# Side-chain replacements in a nanobody against an Imm45 family immunity protein

The starting design is a 116-residue nanobody (VHH), modelled against an Imm45 family immunity protein from Acinetobacter.

Target sequence: MNWSKLVDNPNIRIQRGMLFKFEKKYPFKEEVIMMTCEEGFNPFGLGLISLTGAQAGDNMYTLFPNEATRNGLMSKSLIENWNEWVYPNCNINEVMIHEGLSAHEL

Starting nanobody: QVQLQESGGGLVQPGGSLRLSCAASGDISKALMLGWYRQSPGKQRELVATILKYGGKDHVYSVKGRFTISRENAKNAWYLQMNSLKPEDTGVYYCHAQYSEEDQSWGQGTQVTVSS

A model of the two together, with the target as the first chain:
């Protein structure tokens, strides 16, 4: 149940409930945590919702392209496309992933 | 370099609304980030809101619940809807587009004045 670098985990399937922690550099300079979330009426709908910051709890922050999620999204694809899909001013080597919180950890 | 032109600024009473528009000379669908910034007299230009290529929106706490950013790729334009305006929102508003770290563009600014 520990944070690890996303780039050190290139062969895992991205599943709902996983968490990502990273710094939005220019212009925000703010560390954020986001959670992988499904989009209800879209069978391929997978994206991120913000858990921290001014957008916490708002609508889906971003949706990954359907072609990337159609047969399951692998972390390698997310690593390669992070700047377009999630945030462009980000150091991918600093992005942390967590498999998901449990009630024990809260 | 893509050229940007703001419109929609003006004078409005506290509690009022304005809608800013940014028109771009080029294809904004390829922009990684589009934004709105503002500069009050005697202060540094500050971020207001951003919208990303795949729709991710963000904003600063001071405008939470009051300002909404949106984009229309087909019109090469993006917008800032400003509701519940306060005197503290007074300033020059600039639109911004980032296509890469090295390829960024700014508009010339539009004045927004919130005063009784």
């Amino acid at each position: 149940m520990n944070w690890s670098k996303l780039v050190d985990n290139p062969n895992i399937r991205i599943q709902r409930g996983m968490l990502f922690k990273f710094e939005k550099k220019y212009p925000f300079k703010e560390e954020v945590i986001m959670m992988t979330c499904e989009e209800g009426f879209n069978p391929f709908g997978l994206g991120l919702i913000s858990l921290t910051g001014a957008q916490a709890g708002d609508n889906m922050y971003t949706l990954f392209p359907n072609e990337a999620t159609r047969n399951g999204l692998m972390s390698k694809s997310l690593i390669e496309n992070w700047n377009e899909w999630v945030y462009p001013n980000c150091n991918i080597n600093e992005v942390m992933i967590h498999e998901g919180l449990s009630a024990h950890e809260l | 370099q893509v050229q940007l032109q703001e419109s929609g600024g003006g004078l409005v009473q506290p509690g009022g609304s304005l809608r800013l528009s940014c028109a771009a000379s080029g294809d904004i669908s390829k922009a990684l980030m589009l934004g709105w910034y503002r500069q009050s007299p005697g202060k540094q230009r500050e971020l207001v809101a951003t919208i990303l290529k795949y729709g991710g929106k963000d904003h600063v706490y001071s405008v939470k619940g009051r300002f909404t950013i949106s984009r229309e790729n087909a019109k090469n334009a993006w917008y800032l809807q400003m509701n519940s305006l306060k005197p503290e929102d007074t300033g020059v508003y600039y639109c911004h587009a980032q296509y890469s770290e090295e390829d960024q563009s700014w508009g010339q600014g539009t004045q927004v004045t919130v005063s009784s």

Residues are numbered sequentially along each chain, without an antibody numbering scheme. All structures and binding outcomes here are computed, and none is measured.

In the nanobody's CDR2, L52 rests on target Y61, Y87 and P88, and Y54 on target P65, E84 and W85. Its K53 and D58 form salt bridges with target E84 and K24, respectively. Framework Y37 and L47, together with CDR2's T50, meet the target's Y26–F28 loop. In CDR1, L32 and M33 lie against target P88, while Q98 of CDR3 hydrogen-bonds to target N89.

Each step makes replacements in the nanobody and compares the result with the baseline, the best design up to that point.

## Step 1: K57A, D58E and E101Q

In CDR2, K57 grazes target Q55 and Y61, while D58 pairs with target K24 and lies against F28 and Q55. E101 in CDR3 has no steady contact. The variant comes out ahead in the prediction and becomes the baseline.

A57 only brushes target Q55. E58 keeps the aspartate's contacts, although it nears the like-charged target E30, and Q101 hydrogen-bonds to the backbone of target P88. Nanobody Y54 gains hydrogen bonds to target T62, L63 and E84, while Y37 loses its bond to target Y26. The new bonds may explain the gain, but this step cannot apportion credit.

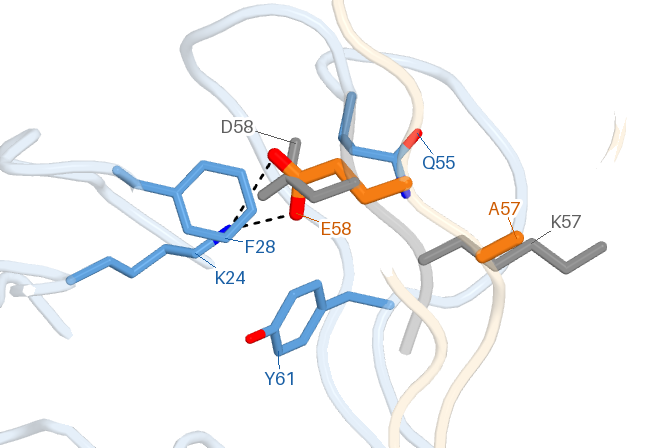
D58E and K57A near target K24, F28, Q55 and Y61, with old side chains in gray, new ones in orange and target residues in blue. Throughout, dashed lines are the polar contacts of just the one model drawn; only those that persist from model to model count as bonds in the text.

## Step 2: Q104H

Q104, in CDR3, makes no lasting contact with the target. With histidine here, the design comes out ahead in the prediction, and the replacement is carried forward. H104 only skims target Y26, but nanobody Y37 now packs against that ring, so the benefit may be indirect.

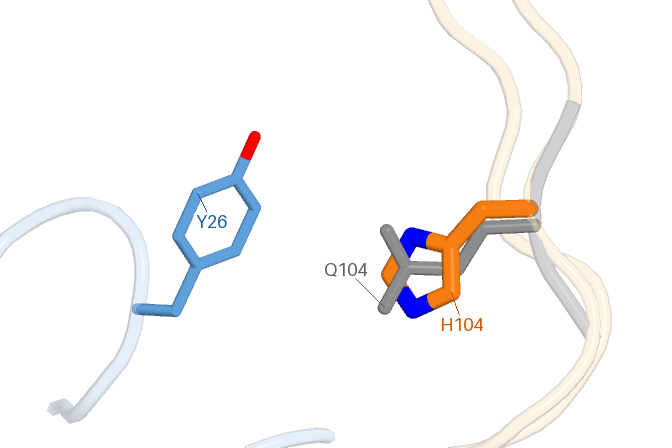
Q104H beside target Y26.

## Step 3: Q101G

Q101 hydrogen-bonds to the backbone of target P88. The prediction puts the glycine variant behind the baseline. G101 has no steady contact, and the missing bond is a likely cause, although glycine may also loosen CDR3.

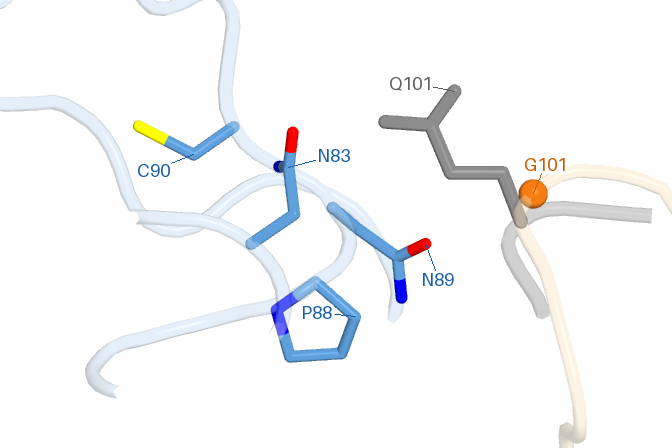
Q101G with target N83, P88, N89 and C90.

## Step 4: M33Y, Y54M and G55F

M33 in CDR1 lies against target Y87 and P88. In CDR2, Y54 bonds to target T62, L63 and E84 and packs against P65, E84 and W85, while G55 grazes target Y61 and T62. This combination comes out far behind in the prediction. No reliable binding arrangement emerges, so there are no contacts with which to separate the replacements.

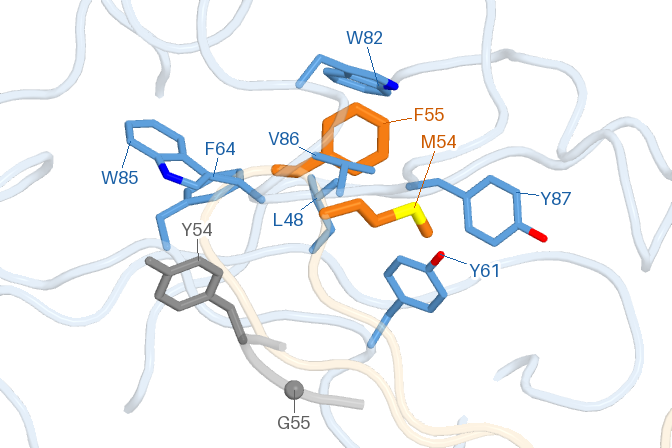
Y54M and G55F, laid onto the baseline's pose, near target Y61, F64, W85 and Y87.

## Step 5: G55Y

Here G55, with its light touch on target Y61 and T62, is replaced alone. Tyrosine leaves the design far behind in the prediction, with no dependable placement on the target. A ring may not fit here, or the CDR2 turn may need a backbone shape that glycine adopts easily. Either could also apply to G55F.

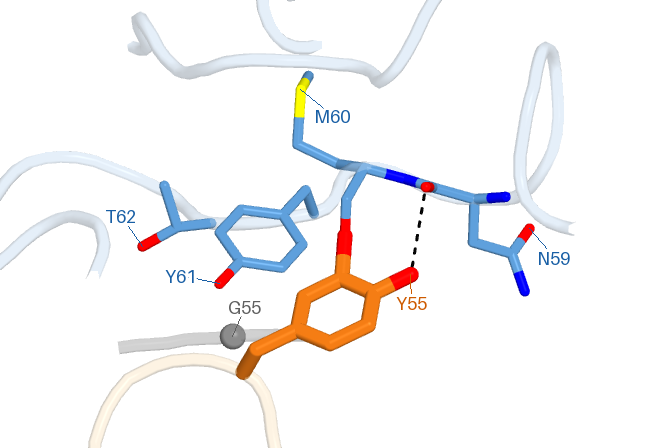
G55Y with target N59, M60, Y61 and T62.

## Step 6: L32V, Y54K and A57V

L32 in CDR1 packs against target E84 and P88, Y54 spans the target's T62–P65 and E84–W85 stretches, and A57 brushes target Q55. In the prediction, the variant comes out far behind.

V32 keeps only target P88, and V57 stays peripheral. K54 lies against target E84 and W85 without the tyrosine's hydrogen bonds. The salt bridge from nanobody K53 and the backbone bond from G56 to target Y61 also disappear. This suggests a broadly loosened CDR2, though no single replacement can be blamed.

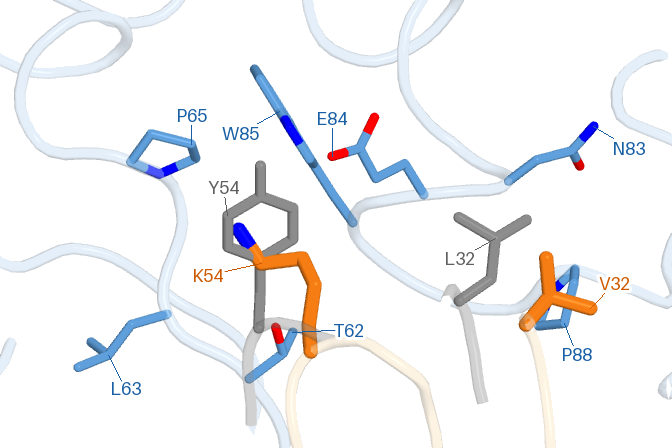
Y54K and L32V among target T62, L63, P65, E84, W85 and P88.

## Step 7: L32G

This step removes only the leucine side chain that covers target E84 and P88. The design falls far behind in the prediction. G32 makes no steady contact, and nanobody Q98 also loses its packing against target P88. Leucine probably supplies the nonpolar bulk needed to cover the proline and support neighbouring contacts.

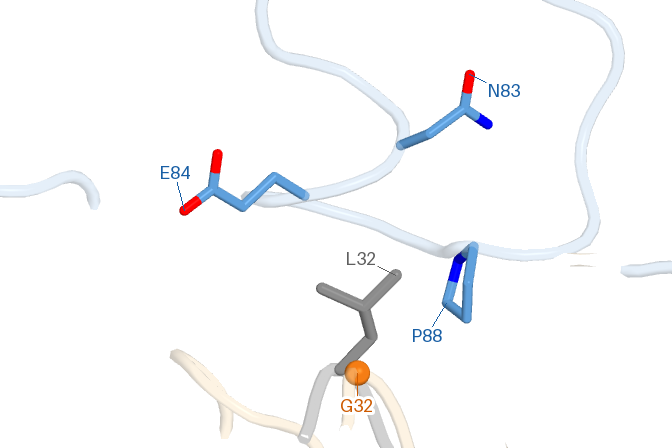
L32G with target N83, E84 and P88.

## Step 8: L52M

L52 in CDR2 sits against the rings of target Y61 and Y87. Methionine comes out behind in the prediction. M52 keeps target Y87 and reaches P88, but leaves Y61. The branched leucine seems to fit between the tyrosines better than a longer, flexible chain.

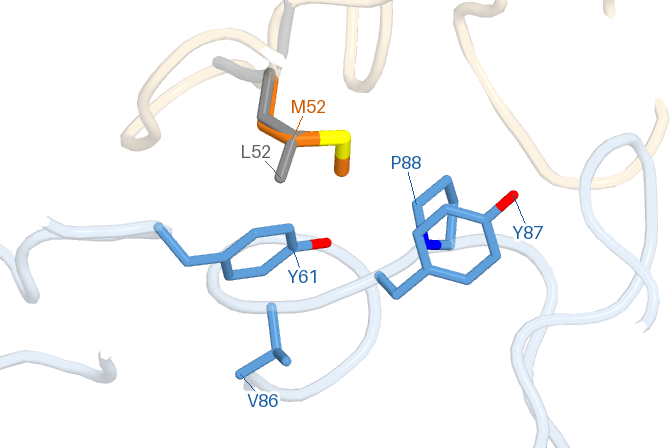
L52M with target Y61, V86, Y87 and P88.

## Step 9: L32D, Y54F and G56R

L32 covers target E84 and P88, Y54 both packs and hydrogen-bonds around target L63 and E84, and G56 makes a backbone-to-backbone bond with target Y61. Together, the replacements come out far behind in the prediction.

D32 retains only target P88, F54 only target E84, and R56 leans on target Y61 without the backbone bond. Nanobody K53 loses its salt bridge. Removing the tyrosine hydroxyl, placing an acid near target E84 and enlarging the glycine could each contribute.

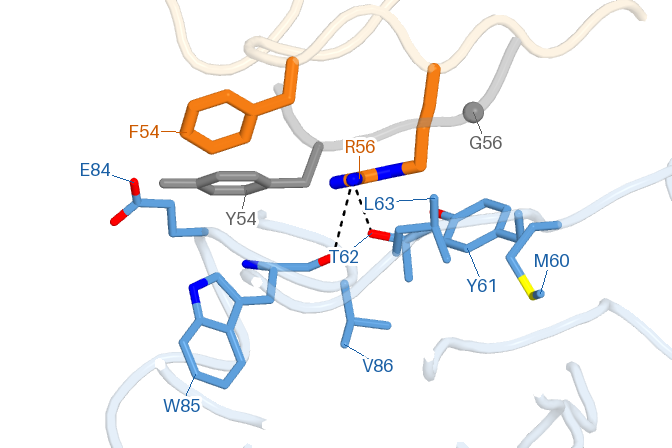
Y54F and G56R near target Y61, T62, L63, E84 and W85.

## Step 10: E58D

E58 pairs with target K24 and packs against F28 and Q55, close to the target's acidic E30. Restoring the original aspartate puts the design behind in the prediction, so glutamate is favored in this background. The contacts do not explain why: nanobody D58 keeps the salt bridge and packing, and even avoids the nearby like charge.

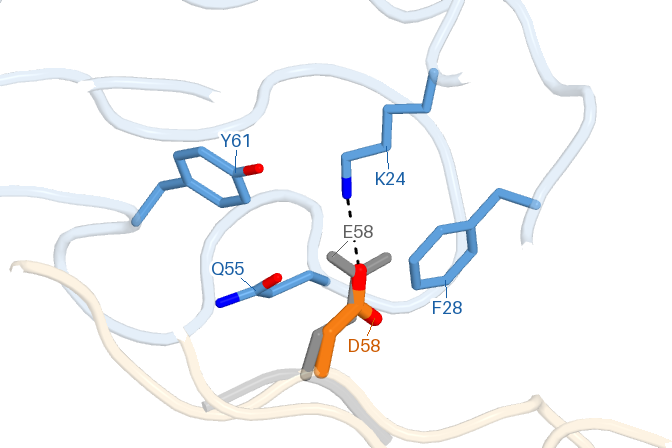
E58D with target K24, F28, Q55 and Y61.

## Step 11: G56A, Y99F and Q101G

G56 and Q101 bond to the backbone at target Y61 and P88, respectively, while Y99 in CDR3 has no steady contact. The variant comes out behind in the prediction.

A56 packs against target Y61 but loses the backbone bond, and neither F99 nor G101 engages the target. Nanobody Y54 also loses its bond to target E84. Because Q101G is unfavorable alone, the effect of the other replacements is uncertain.

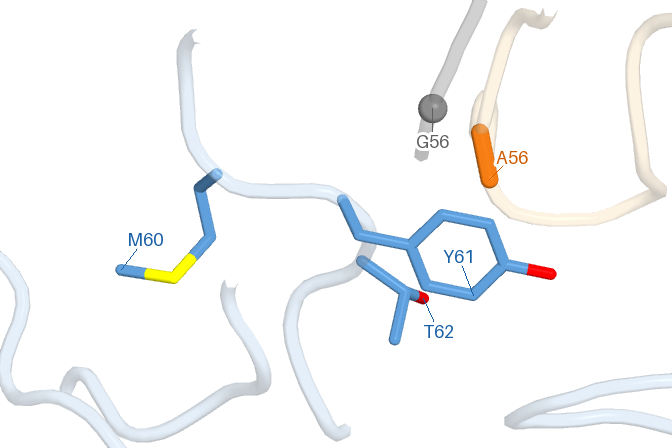
G56A with target M60, Y61 and T62.

## Step 12: T50F, L52H and G55D

Within CDR2, T50 rests on target F28, L52 lies against target Y61 and Y87, and G55 skims target Y61 and T62. The prediction places this set far behind and yields no trustworthy pose. Crowding by the new rings or loss of the glycine could be responsible, but the causes cannot be separated.

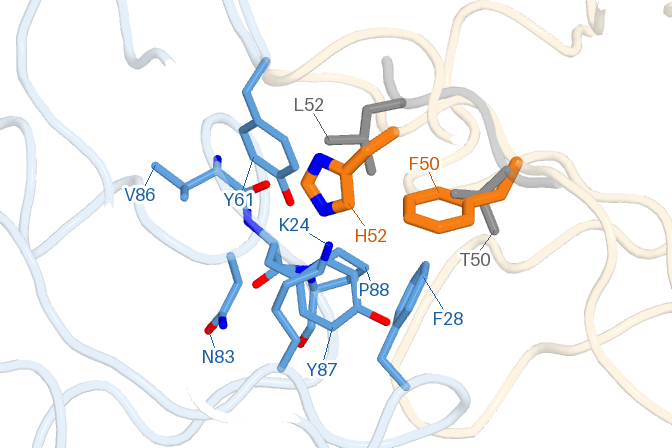
L52H and T50F, laid onto the baseline's pose, near target K24, F28, Y61, Y87 and P88.

## Step 13: T50L

T50, which touches target F28, is now replaced alone. Leucine comes out about level in the prediction, and the baseline keeps threonine. L50 reaches target P27 as well as F28, and nanobody E58 gains a hydrogen bond to target Y61. The position apparently accepts a larger aliphatic group, though the added contacts bring no clear benefit.

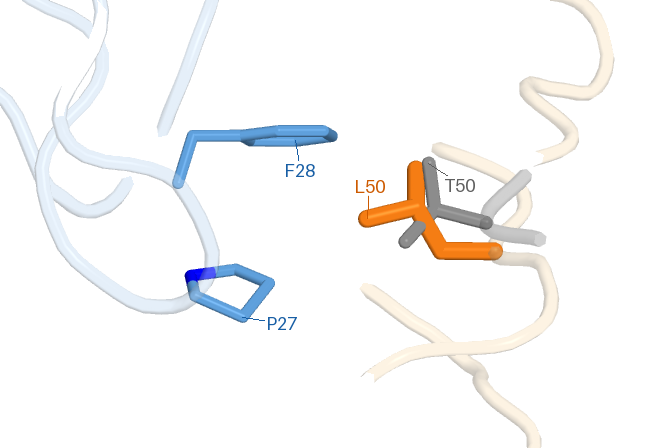
T50L with target P27 and F28.

## Step 14: M33I, Y54W and A57H

M33 packs against target Y87 and P88, Y54 bridges the regions around target L63 and W85, and A57 lightly touches target Q55. The resulting design comes out far behind in the prediction, and its position on the target is unresolved. Tryptophan may be too broad for the tyrosine's site, but the accompanying replacements leave that open.

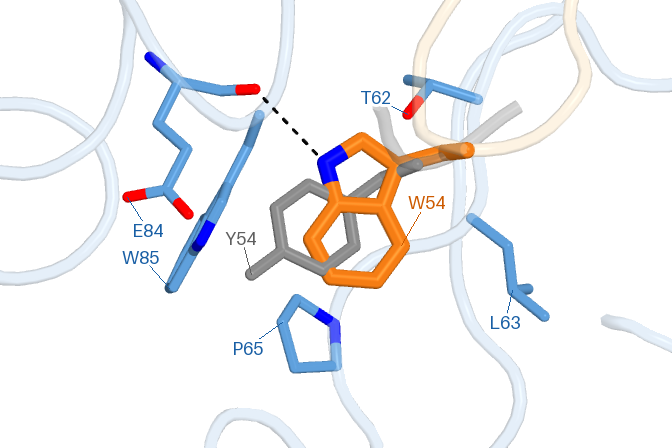
Y54W with target T62, L63, P65, E84 and W85.

## Step 15: Y54V

This step isolates Y54, with its bonds to target T62, L63 and E84 and its packing against P65, E84 and W85. Valine comes out far behind in the prediction.

V54 touches only target W85. Even the bonds made through its backbone vanish, and nanobody L32, Y37 and T50 each lose packing. Tyrosine's ring and hydroxyl probably hold the loop in place together, consistent with the poor predictions for the combinations carrying methionine, lysine, phenylalanine or tryptophan here.

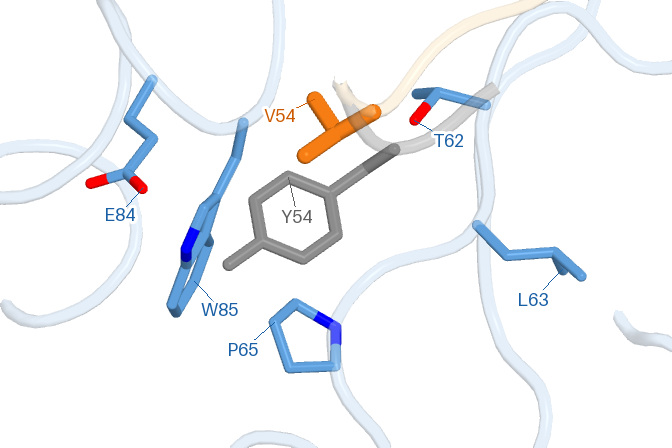
Y54V with target T62, L63, P65, E84 and W85.

## Step 16: L52F

L52, lying against target Y61 and Y87, is exchanged for an aromatic residue. The design comes out far behind in the prediction. F52 keeps both tyrosines and adds target F28, but nanobody M33 loses target Y87. The rigid ring may crowd its neighbours. As with methionine, shape seems to matter more than hydrophobicity alone.

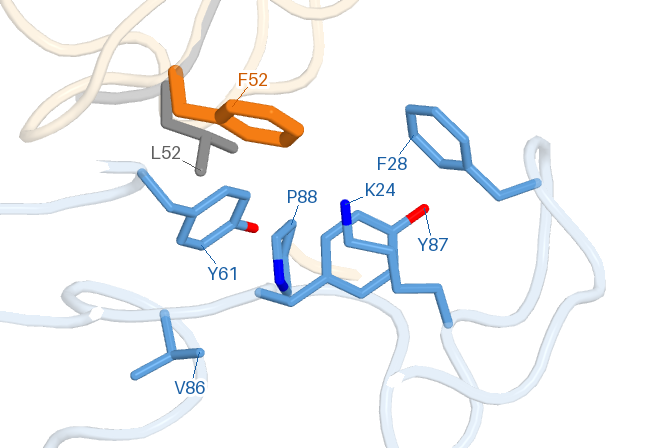
L52F among target K24, F28, Y61, Y87 and P88.

## Step 17: Y99F, S100T and Q101G

Of these CDR3 residues, only Q101 has a steady contact, its bond to the backbone of target P88. The prediction has this variant coming out behind. F99 and T100 remain unengaged, and G101 merely grazes target N89. Loss of the glutamine's bond, as in step 3, could account for the result.

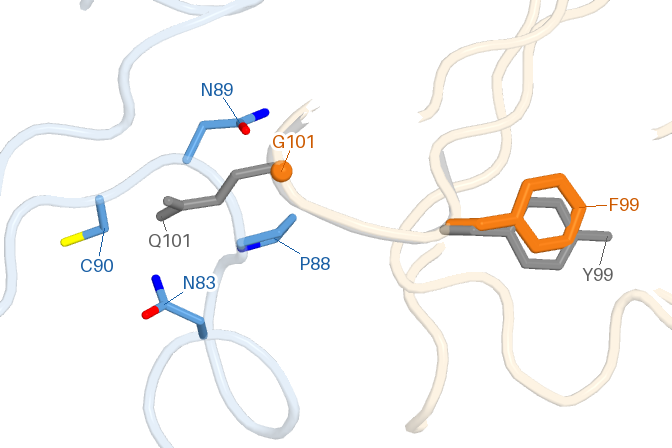
Q101G and Y99F near target N83, P88, N89 and C90.

## The resulting design

The best design is the baseline set in step 2, carrying K57A, D58E, E101Q and Q104H. It comes out far ahead of the starting nanobody in the prediction, and its modelled interface is moderately confident.

Final nanobody: QVQLQESGGGLVQPGGSLRLSCAASGDISKALMLGWYRQSPGKQRELVATILKYGGAEHVYSVKGRFTISRENAKNAWYLQMNSLKPEDTGVYYCHAQYSQEDHSWGQGTQVTVSS

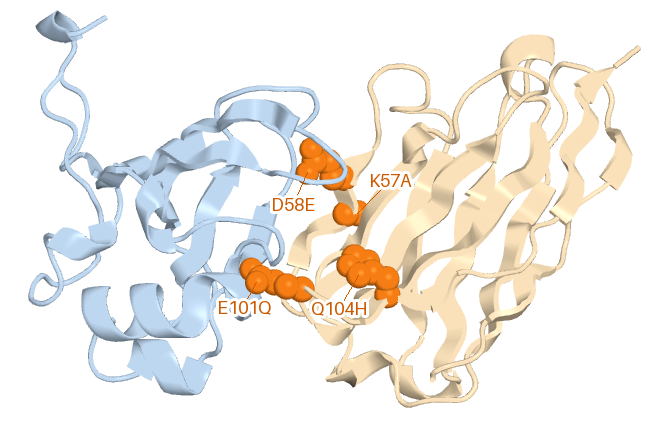
The whole final complex, with the target in pale blue, the nanobody in pale orange and side chains that differ from the start as orange spheres.

## What the predictions favor against this target

CDR2 carries much of the modelled interface. The predictions favor tyrosine at nanobody position 54, packing against target P65, E84 and W85 while hydrogen-bonding to E84 and the T62–L63 backbone. They favor leucine at 52 over methionine or phenylalanine. Glycine looks safest at 55 and 56, although 56 is only changed in combinations. Salt bridges from nanobody K53 to target E84 and from E58 to target K24 flank this segment, with glutamate preferred to aspartate at 58.

Around target P88, the predictions favor nonpolar bulk at nanobody position 32 and a hydrogen-bonding side chain at 101, supplied by leucine and glutamine. Nanobody M33 and Q98 complete that patch. Its Y37, L47 and T50 cover the target's Y26–F28 loop, where leucine is tolerated at 50 and histidine is preferred to glutamine at 104.

The changes to avoid, on these predictions, are replacing Y54, adding bulk at 55, enlarging L52, and cutting position 32 or 101 back to glycine. Extra contacts alone are a poor guide, and side chains that preserve the fit of CDR2 are the better choice.